User: What is the target, and where does the binder sit on it?

Expert: The target is Regulator of sigma D from a hydrothermal vent metagenome, possibly just one domain of it. The binder, a nanobody, lies against a mostly helical surface that mixes hydrophobic and aromatic side chains with charged ones. The structures and outcomes here are all model predictions, so experiments might show different effects on binding.

User: Here are the sequences, each numbered sequentially along its chain.

Target: MTTDITAGTDRRGRSREKLATLVKTRSETLSLYTELVNQRPFEGDEVTNEALQEFCQALIDYAASAHFQLYRLISDKLERRNPVLEVADKVYPQIIHTTDMILRFNDKYDAVDLTNGGNETLSLLDADLSNLGETLAERIQLEDQVIGAMTGQMH

Starting nanobody: QVQLVESGGGSVQPGGSLRLSCVVSGYNIIIRLAGWFRQVPGKGLEWVSGILISKGIPYYADSVKGRFTISQDNAKNTVYLQMNSLKPEDTAMYYCAALIRDLDTGKAYLYWGKGTQVTVSS

What does I51V do to the nanobody?

Expert: It trims a methyl group from I51 in CDR2, which has no steady contact with the target. Predicted binding is essentially unchanged, so the starting design remains the baseline, the best so far. V51 makes no steady contact either, which probably explains the indifference, although binder R101 stops resting against target R104.

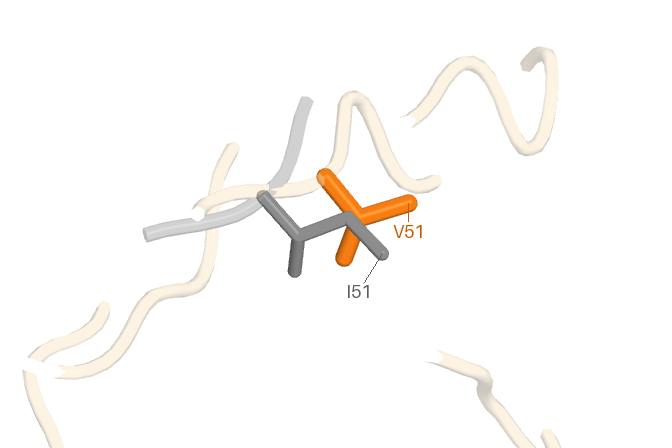
I51V is shown with no target residue near enough to draw; in the close-ups the old side chain is gray, the new one orange and target residues blue. Dashes in these pictures mark polar contacts in a single prediction; a bond that most other predictions lack is treated as absent in the text.

User: What about R32K?

Expert: R32 in CDR1 forms salt bridges with target D100 and D107 and leans on L103. The calculation has no real preference between arginine and lysine, and the baseline stays. K32 keeps D107 and L103 but loses D100. That bridge may be dispensable because binder R101 also pairs with D100.

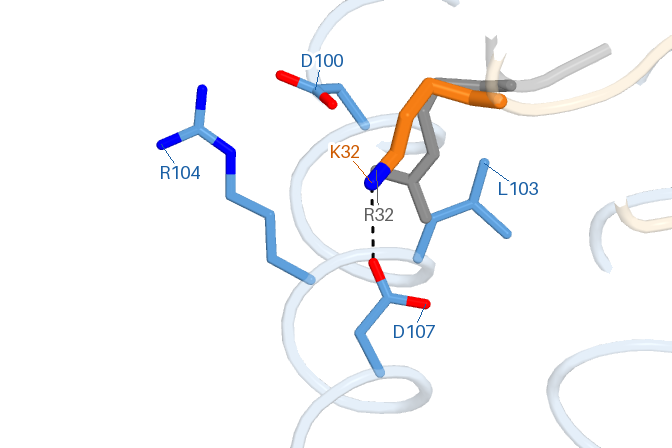
R32K is shown with target D100, L103, R104 and D107.

User: And Y109W?

Expert: Y109 in CDR3 only grazes target I96. The mutant is strongly disfavored by the calculation. It has no reliable predicted placement on the target, and so slight an original contact does not explain the loss. The larger ring might disturb the loop itself.

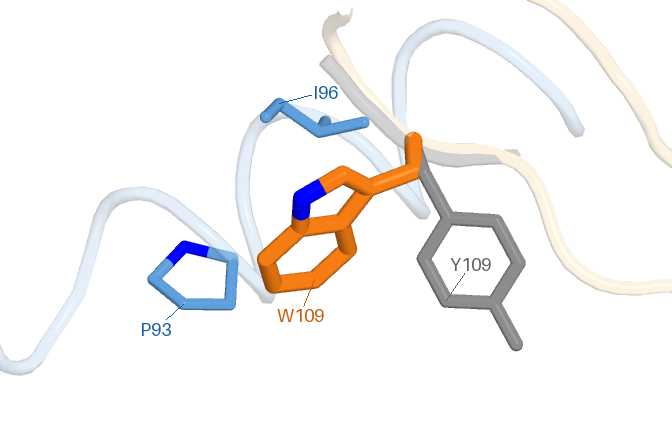
Y109W is shown with target P93 and I96.

User: How does L33Y fare?

Expert: L33 in CDR1 rests against target H67. With tyrosine, predicted binding is much weaker. The model cannot place this mutant with confidence, so the cause is uncertain, but a rigid aromatic ring may not fit the space that leucine occupies.

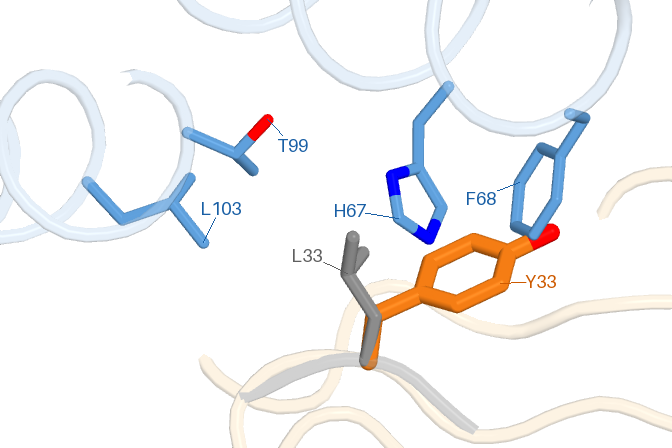
L33Y, laid onto the earlier design's pose, is shown with target H67, F68, T99 and L103.

User: What about L33I?

Expert: This keeps the size of the side chain against target H67 but moves its branch nearer the backbone. The replacement is predicted to diminish binding. Again no trustworthy pose emerges. Since both residues are similarly hydrophobic, shape is the likely issue.

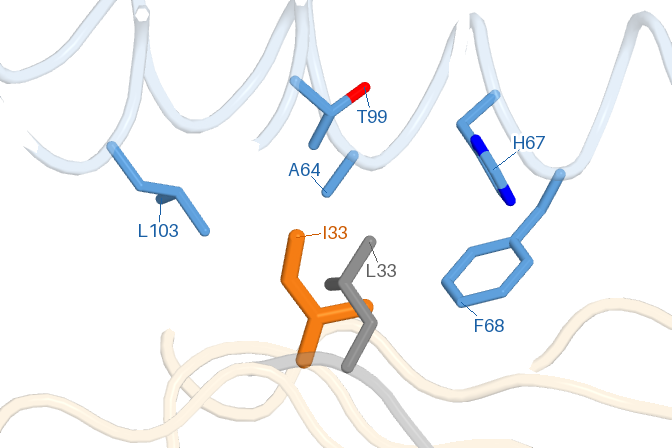
L33I is shown with target A64, H67, F68, T99 and L103.

User: What happens with L99Y?

Expert: L99 in CDR3 nestles against target I96 and T99. Tyrosine there is far inferior by the score. The mutant's position on the target is uncertain, but a bulkier side chain with a polar tip could plausibly crowd this patch.

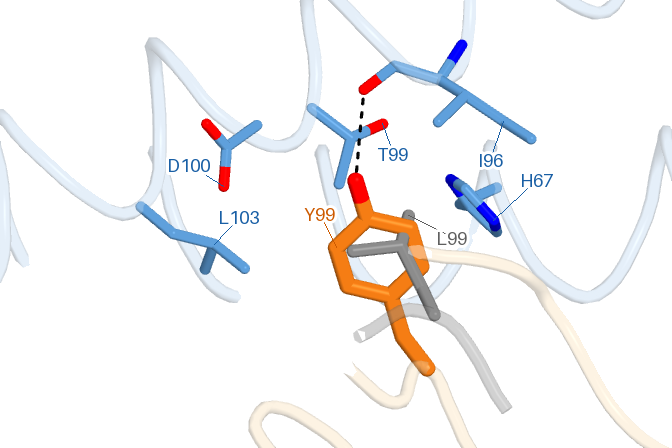
L99Y is shown with target H67, I96, T99, D100 and L103.

User: And L33A?

Expert: It cuts the leucine touching target H67 down to a methyl group. This is predicted to destabilize the complex severely. There is no dependable pose to inspect, though alanine probably leaves a gap. Larger, smaller and differently branched residues all falling short suggests a close fit around leucine.

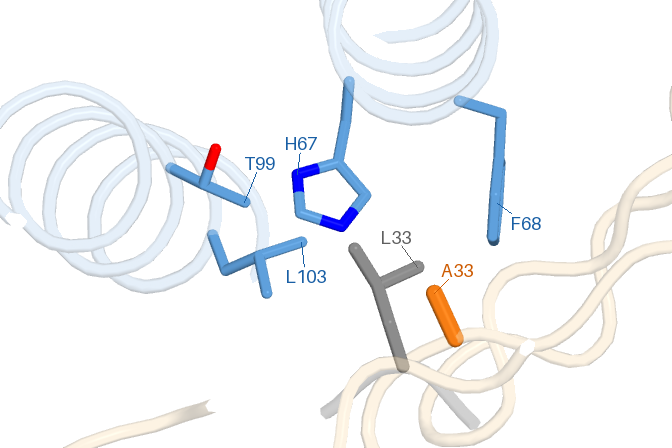
L33A is shown with target H67, F68, T99 and L103.

User: What does L110E do?

Expert: It puts a negative charge in CDR3, where L110 lies against target Y71. The mutant is favored by the calculation and becomes the baseline. E110 still touches Y71 and now hydrogen bonds to both Y71 and Y92. Elsewhere, binder W47 gains contact with target R72, and binder D62 forms a salt bridge with target K18. Glutamate probably suits this spot because its carbon chain can rest on a tyrosine ring while its carboxylate accepts hydrogen bonds from the hydroxyls, which leucine cannot do.

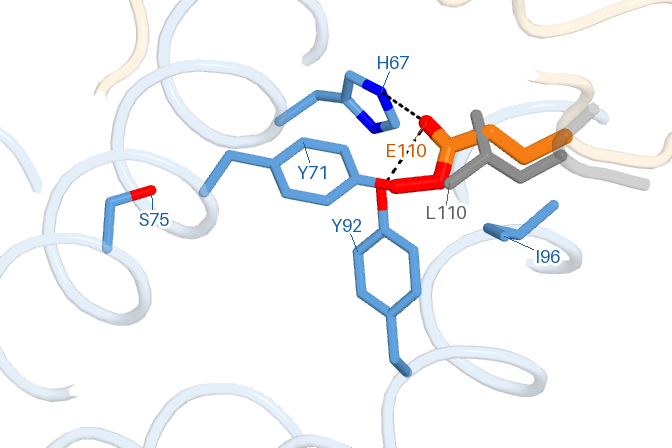
L110E is shown with target H67, Y71, S75, Y92 and I96.

User: With E110 carried forward, what about L52M?

Expert: In this baseline, L52 in CDR2 touches target I60 and L103. Predicted binding is far weaker with methionine. The nanobody shifts, and M52 meets target A64 and S65 instead. Binder D62 loses its bridge to K18, and E110 its hydrogen bond to Y71. The longer side chain may not fit where leucine sits.

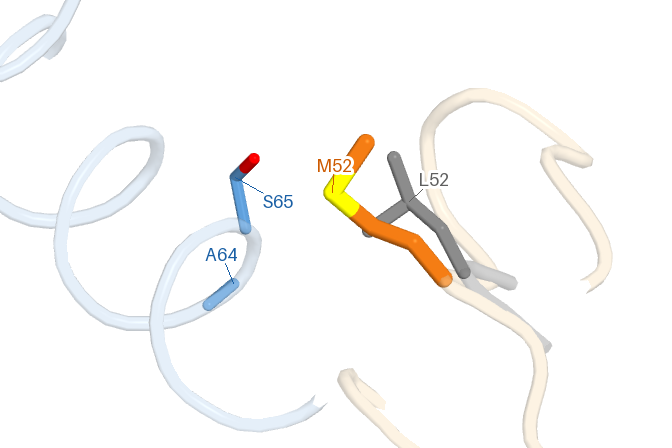
L52M is shown with target A64 and S65, with the old binder laid onto the new pose.

User: How about G50K?

Expert: G50 in CDR2 has no side chain and only brushes target F68. Lysine is inferior by the score. K50 touches target A64 and hydrogen bonds to its backbone, and the pose moves. Binder W47 and Y59 lose F68, while F37 trades Y71 for F68. Binder Y59 gains a hydrogen bond to D61 and L99 a contact with H67, but these apparently do not repay the disturbed aromatic packing.

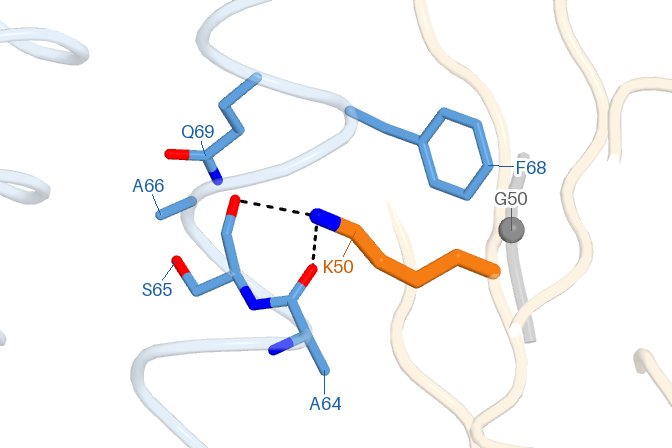
G50K is shown with target A64, S65, A66, F68 and Q69.

User: And L52F?

Expert: This puts an aromatic ring in place of the leucine against target I60 and L103. The calculation heavily disfavors it. F52 keeps both contacts, but binder L99 loses target I96 and E110 loses its hydrogen bond to Y71. The extra bulk may be paid for elsewhere in the interface.

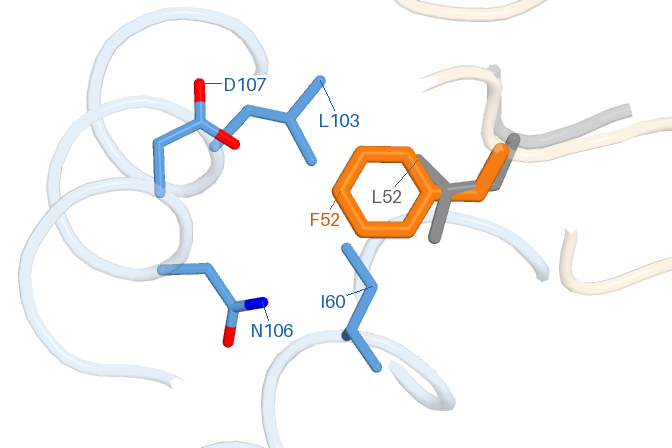
L52F is shown with target I60, L103, N106 and D107.

User: What about L52R?

Expert: The same leucine, beside target I60 and L103, becomes long and positively charged. The replacement is predicted to destabilize the complex. R52 keeps I60 and forms a salt bridge with target D110, but the nanobody is displaced. Binder F37 picks up F68 as Y59 loses it, and the D62 bridge to K18 and the E110 bond to Y71 disappear. The new charge pair seemingly cannot offset a poorer fit.

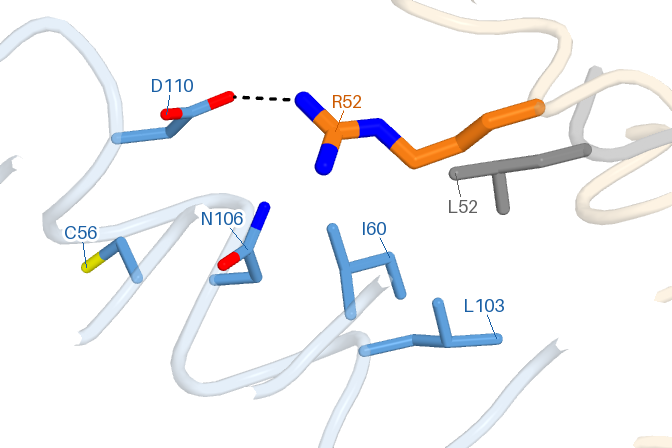
L52R is shown with target C56, I60, L103, N106 and D110.

User: What does L33I do with E110 present?

Expert: Here L33 contacts both H67 and F68 of the target. Predicted binding is weaker, as it is in the starting background. I33 touches A64 and F68 but not H67. Binder Y59 loses A64, D62 loses K18, and E110 no longer hydrogen bonds to Y71. Leucine's shape appears better suited to reaching H67.

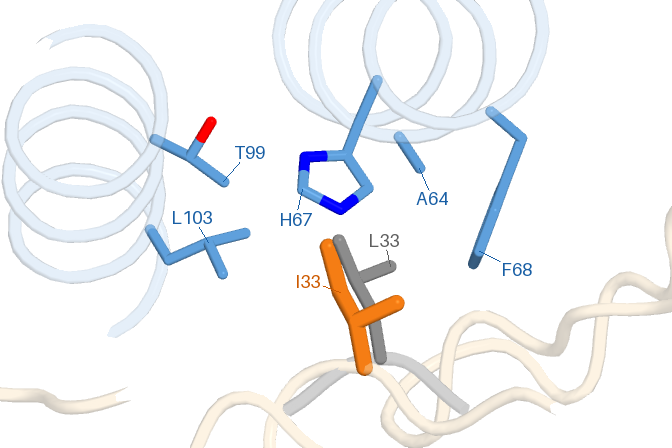
L33I is shown with target A64, H67, F68, T99 and L103.

User: And L33G?

Expert: It removes the side chain that meets target H67 and F68 altogether. This is predicted to diminish binding sharply. G33 has no steady contact, and binder R32 loses a hydrogen bond to the backbone of target L103. Binder S54 gains a hydrogen bond to D107 and R101 settles against D100, but neither seems to compensate for the missing leucine.

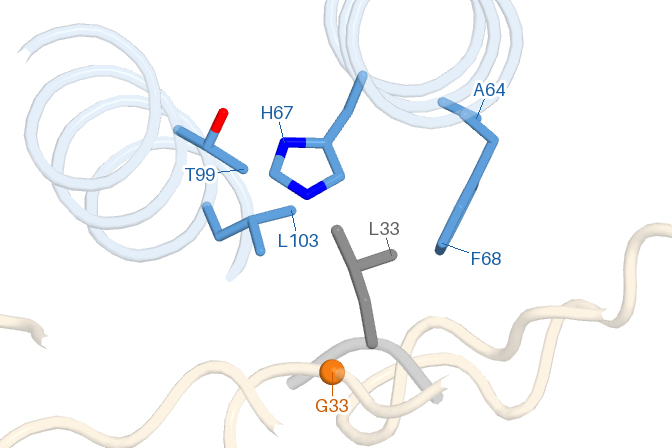
L33G is shown with target A64, H67, F68, T99 and L103.

User: What happens with R101Y?

Expert: R101 in CDR3 forms a salt bridge with target D100, but also lies against the like-charged R104. The mutant is disfavored by the calculation. Y101 touches R104 and hydrogen bonds to it, giving up the D100 bridge. The pose shifts, bringing binder R32 near R104, passing the F68 contact from Y59 to F37, and parting D62 from K18. The attraction to D100 probably outweighs the repulsion from R104.

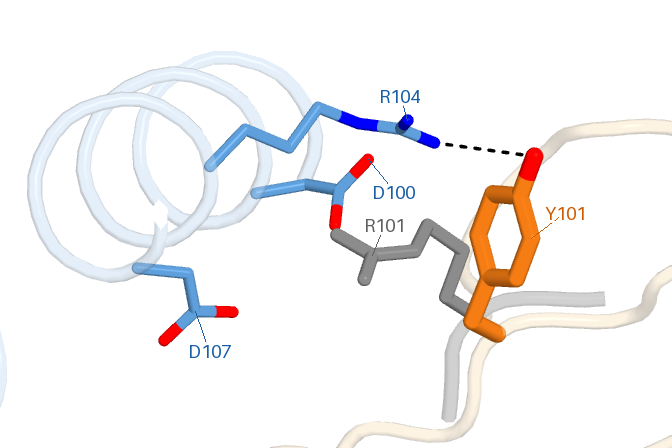
R101Y is shown with target D100, R104 and D107.

User: What about I51V on this baseline?

Expert: I51 now makes only a glancing contact with target F68. The mutant is about level by the score and is not carried forward. V51 brushes F68 just as lightly, so this side chain seems to contribute little to the interface.

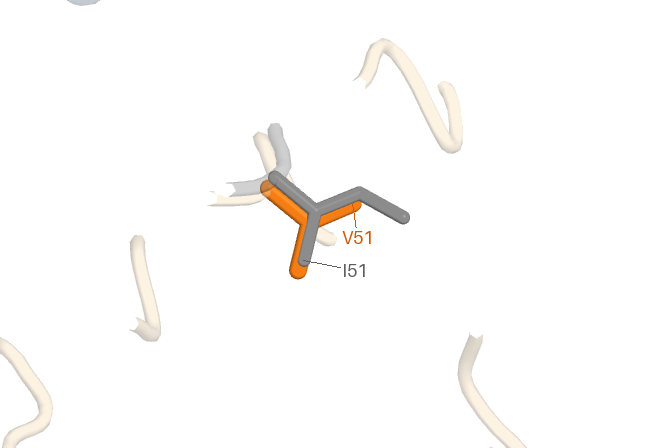
I51V is shown with no target residue close enough to draw.

User: How does L52V fare?

Expert: It shortens the leucine that contacts target I60 and L103. The replacement is predicted to boost binding, and this mutant becomes the baseline. V52 keeps I60 and lets go of L103. Nearby, binder I57 comes against I60, while S54 and Y59 gain hydrogen bonds to D107 and D61, respectively. The costs are the R32 bond to the L103 backbone, the W47 contact with R72 and the Y59 contact with F68. A compact residue probably lets CDR2 settle closer, which also fits the losses with methionine, phenylalanine and arginine.

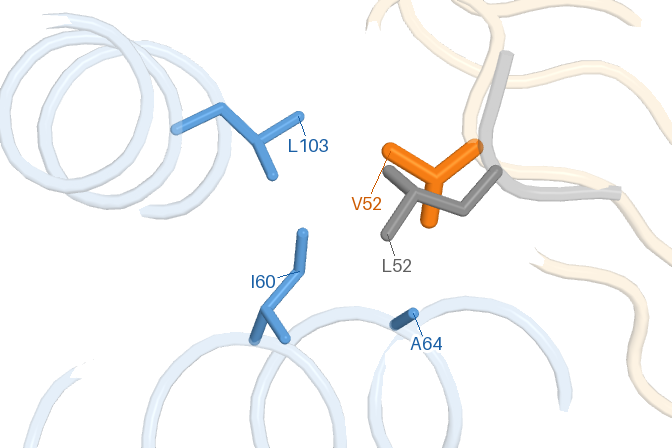
L52V is shown with target I60, A64 and L103.

User: With V52 and E110 in place, what about I57R?

Expert: I57 in CDR2 leans on target I60. Predicted binding hardly changes with arginine, so the baseline stays. R57 keeps I60 and adds a salt bridge to target D61, while binder E110 no longer rests against Y92. The gain and loss may cancel, or the bridge may simply be worth little in competition with water.

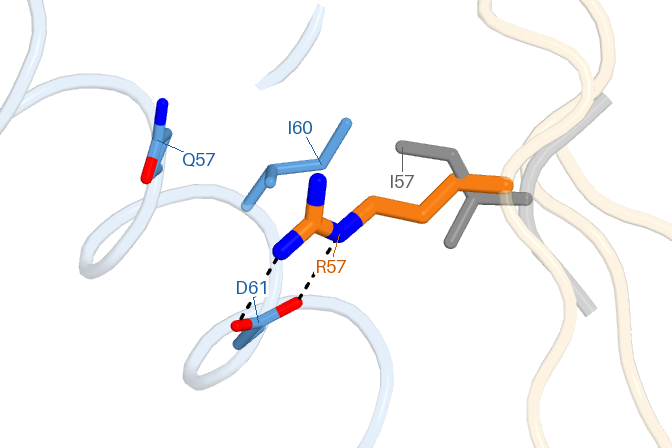
I57R is shown with target Q57, I60 and D61.

User: Which design is best overall?

Expert: The one carrying L110E and L52V. It is far superior to the start by the score, though its predicted interface is only moderately confident.

Final nanobody: QVQLVESGGGSVQPGGSLRLSCVVSGYNIIIRLAGWFRQVPGKGLEWVSGIVISKGIPYYADSVKGRFTISQDNAKNTVYLQMNSLKPEDTAMYYCAALIRDLDTGKAYEYWGKGTQVTVSS

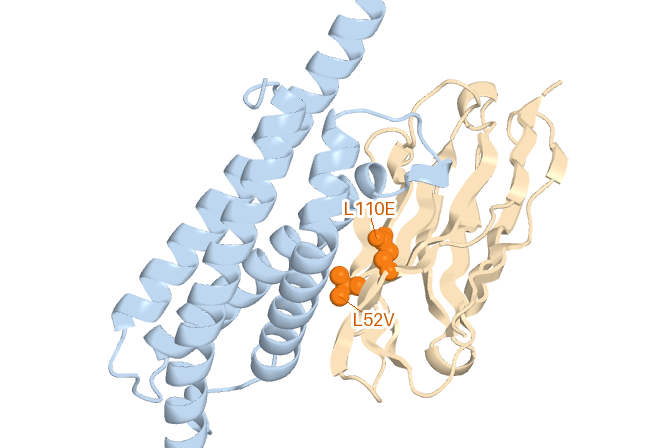
The whole final complex is shown with the target pale blue, the binder pale orange and the side chains changed from the start as orange spheres.

User: So what does this target want from a binder?

Expert: The predictions favor closely fitted aliphatic side chains on its hydrophobic patches: leucine at binder position 33 against target H67 and L103, leucine at 99 against H67, I96 and T99, and compact valine at 52 against I60. At binder 110 they favor glutamate, which touches target Y71 and Y92 and, in the final model, hydrogen bonds to Y92. Framework residues F37, L45, W47 and W112, untested here, cover target F68, Y71, R72 and L78.

The target's aspartates are met by positive or polar partners: arginine at binder 101 for D100, arginine or lysine at 32 for D107, K55 for D110, and hydrogen bonds from S54 and Y59 to D107 and D61. Binder positions 51 and 57 tolerate the replacements tried.

The predictions argue against reshaping or shrinking binder L33, putting larger rings at 33, 52, 99 or 109, placing long side chains at 50 or 52, and trading R101 for tyrosine. A new salt bridge or hydrogen bond appears to help only when the surrounding fit survives.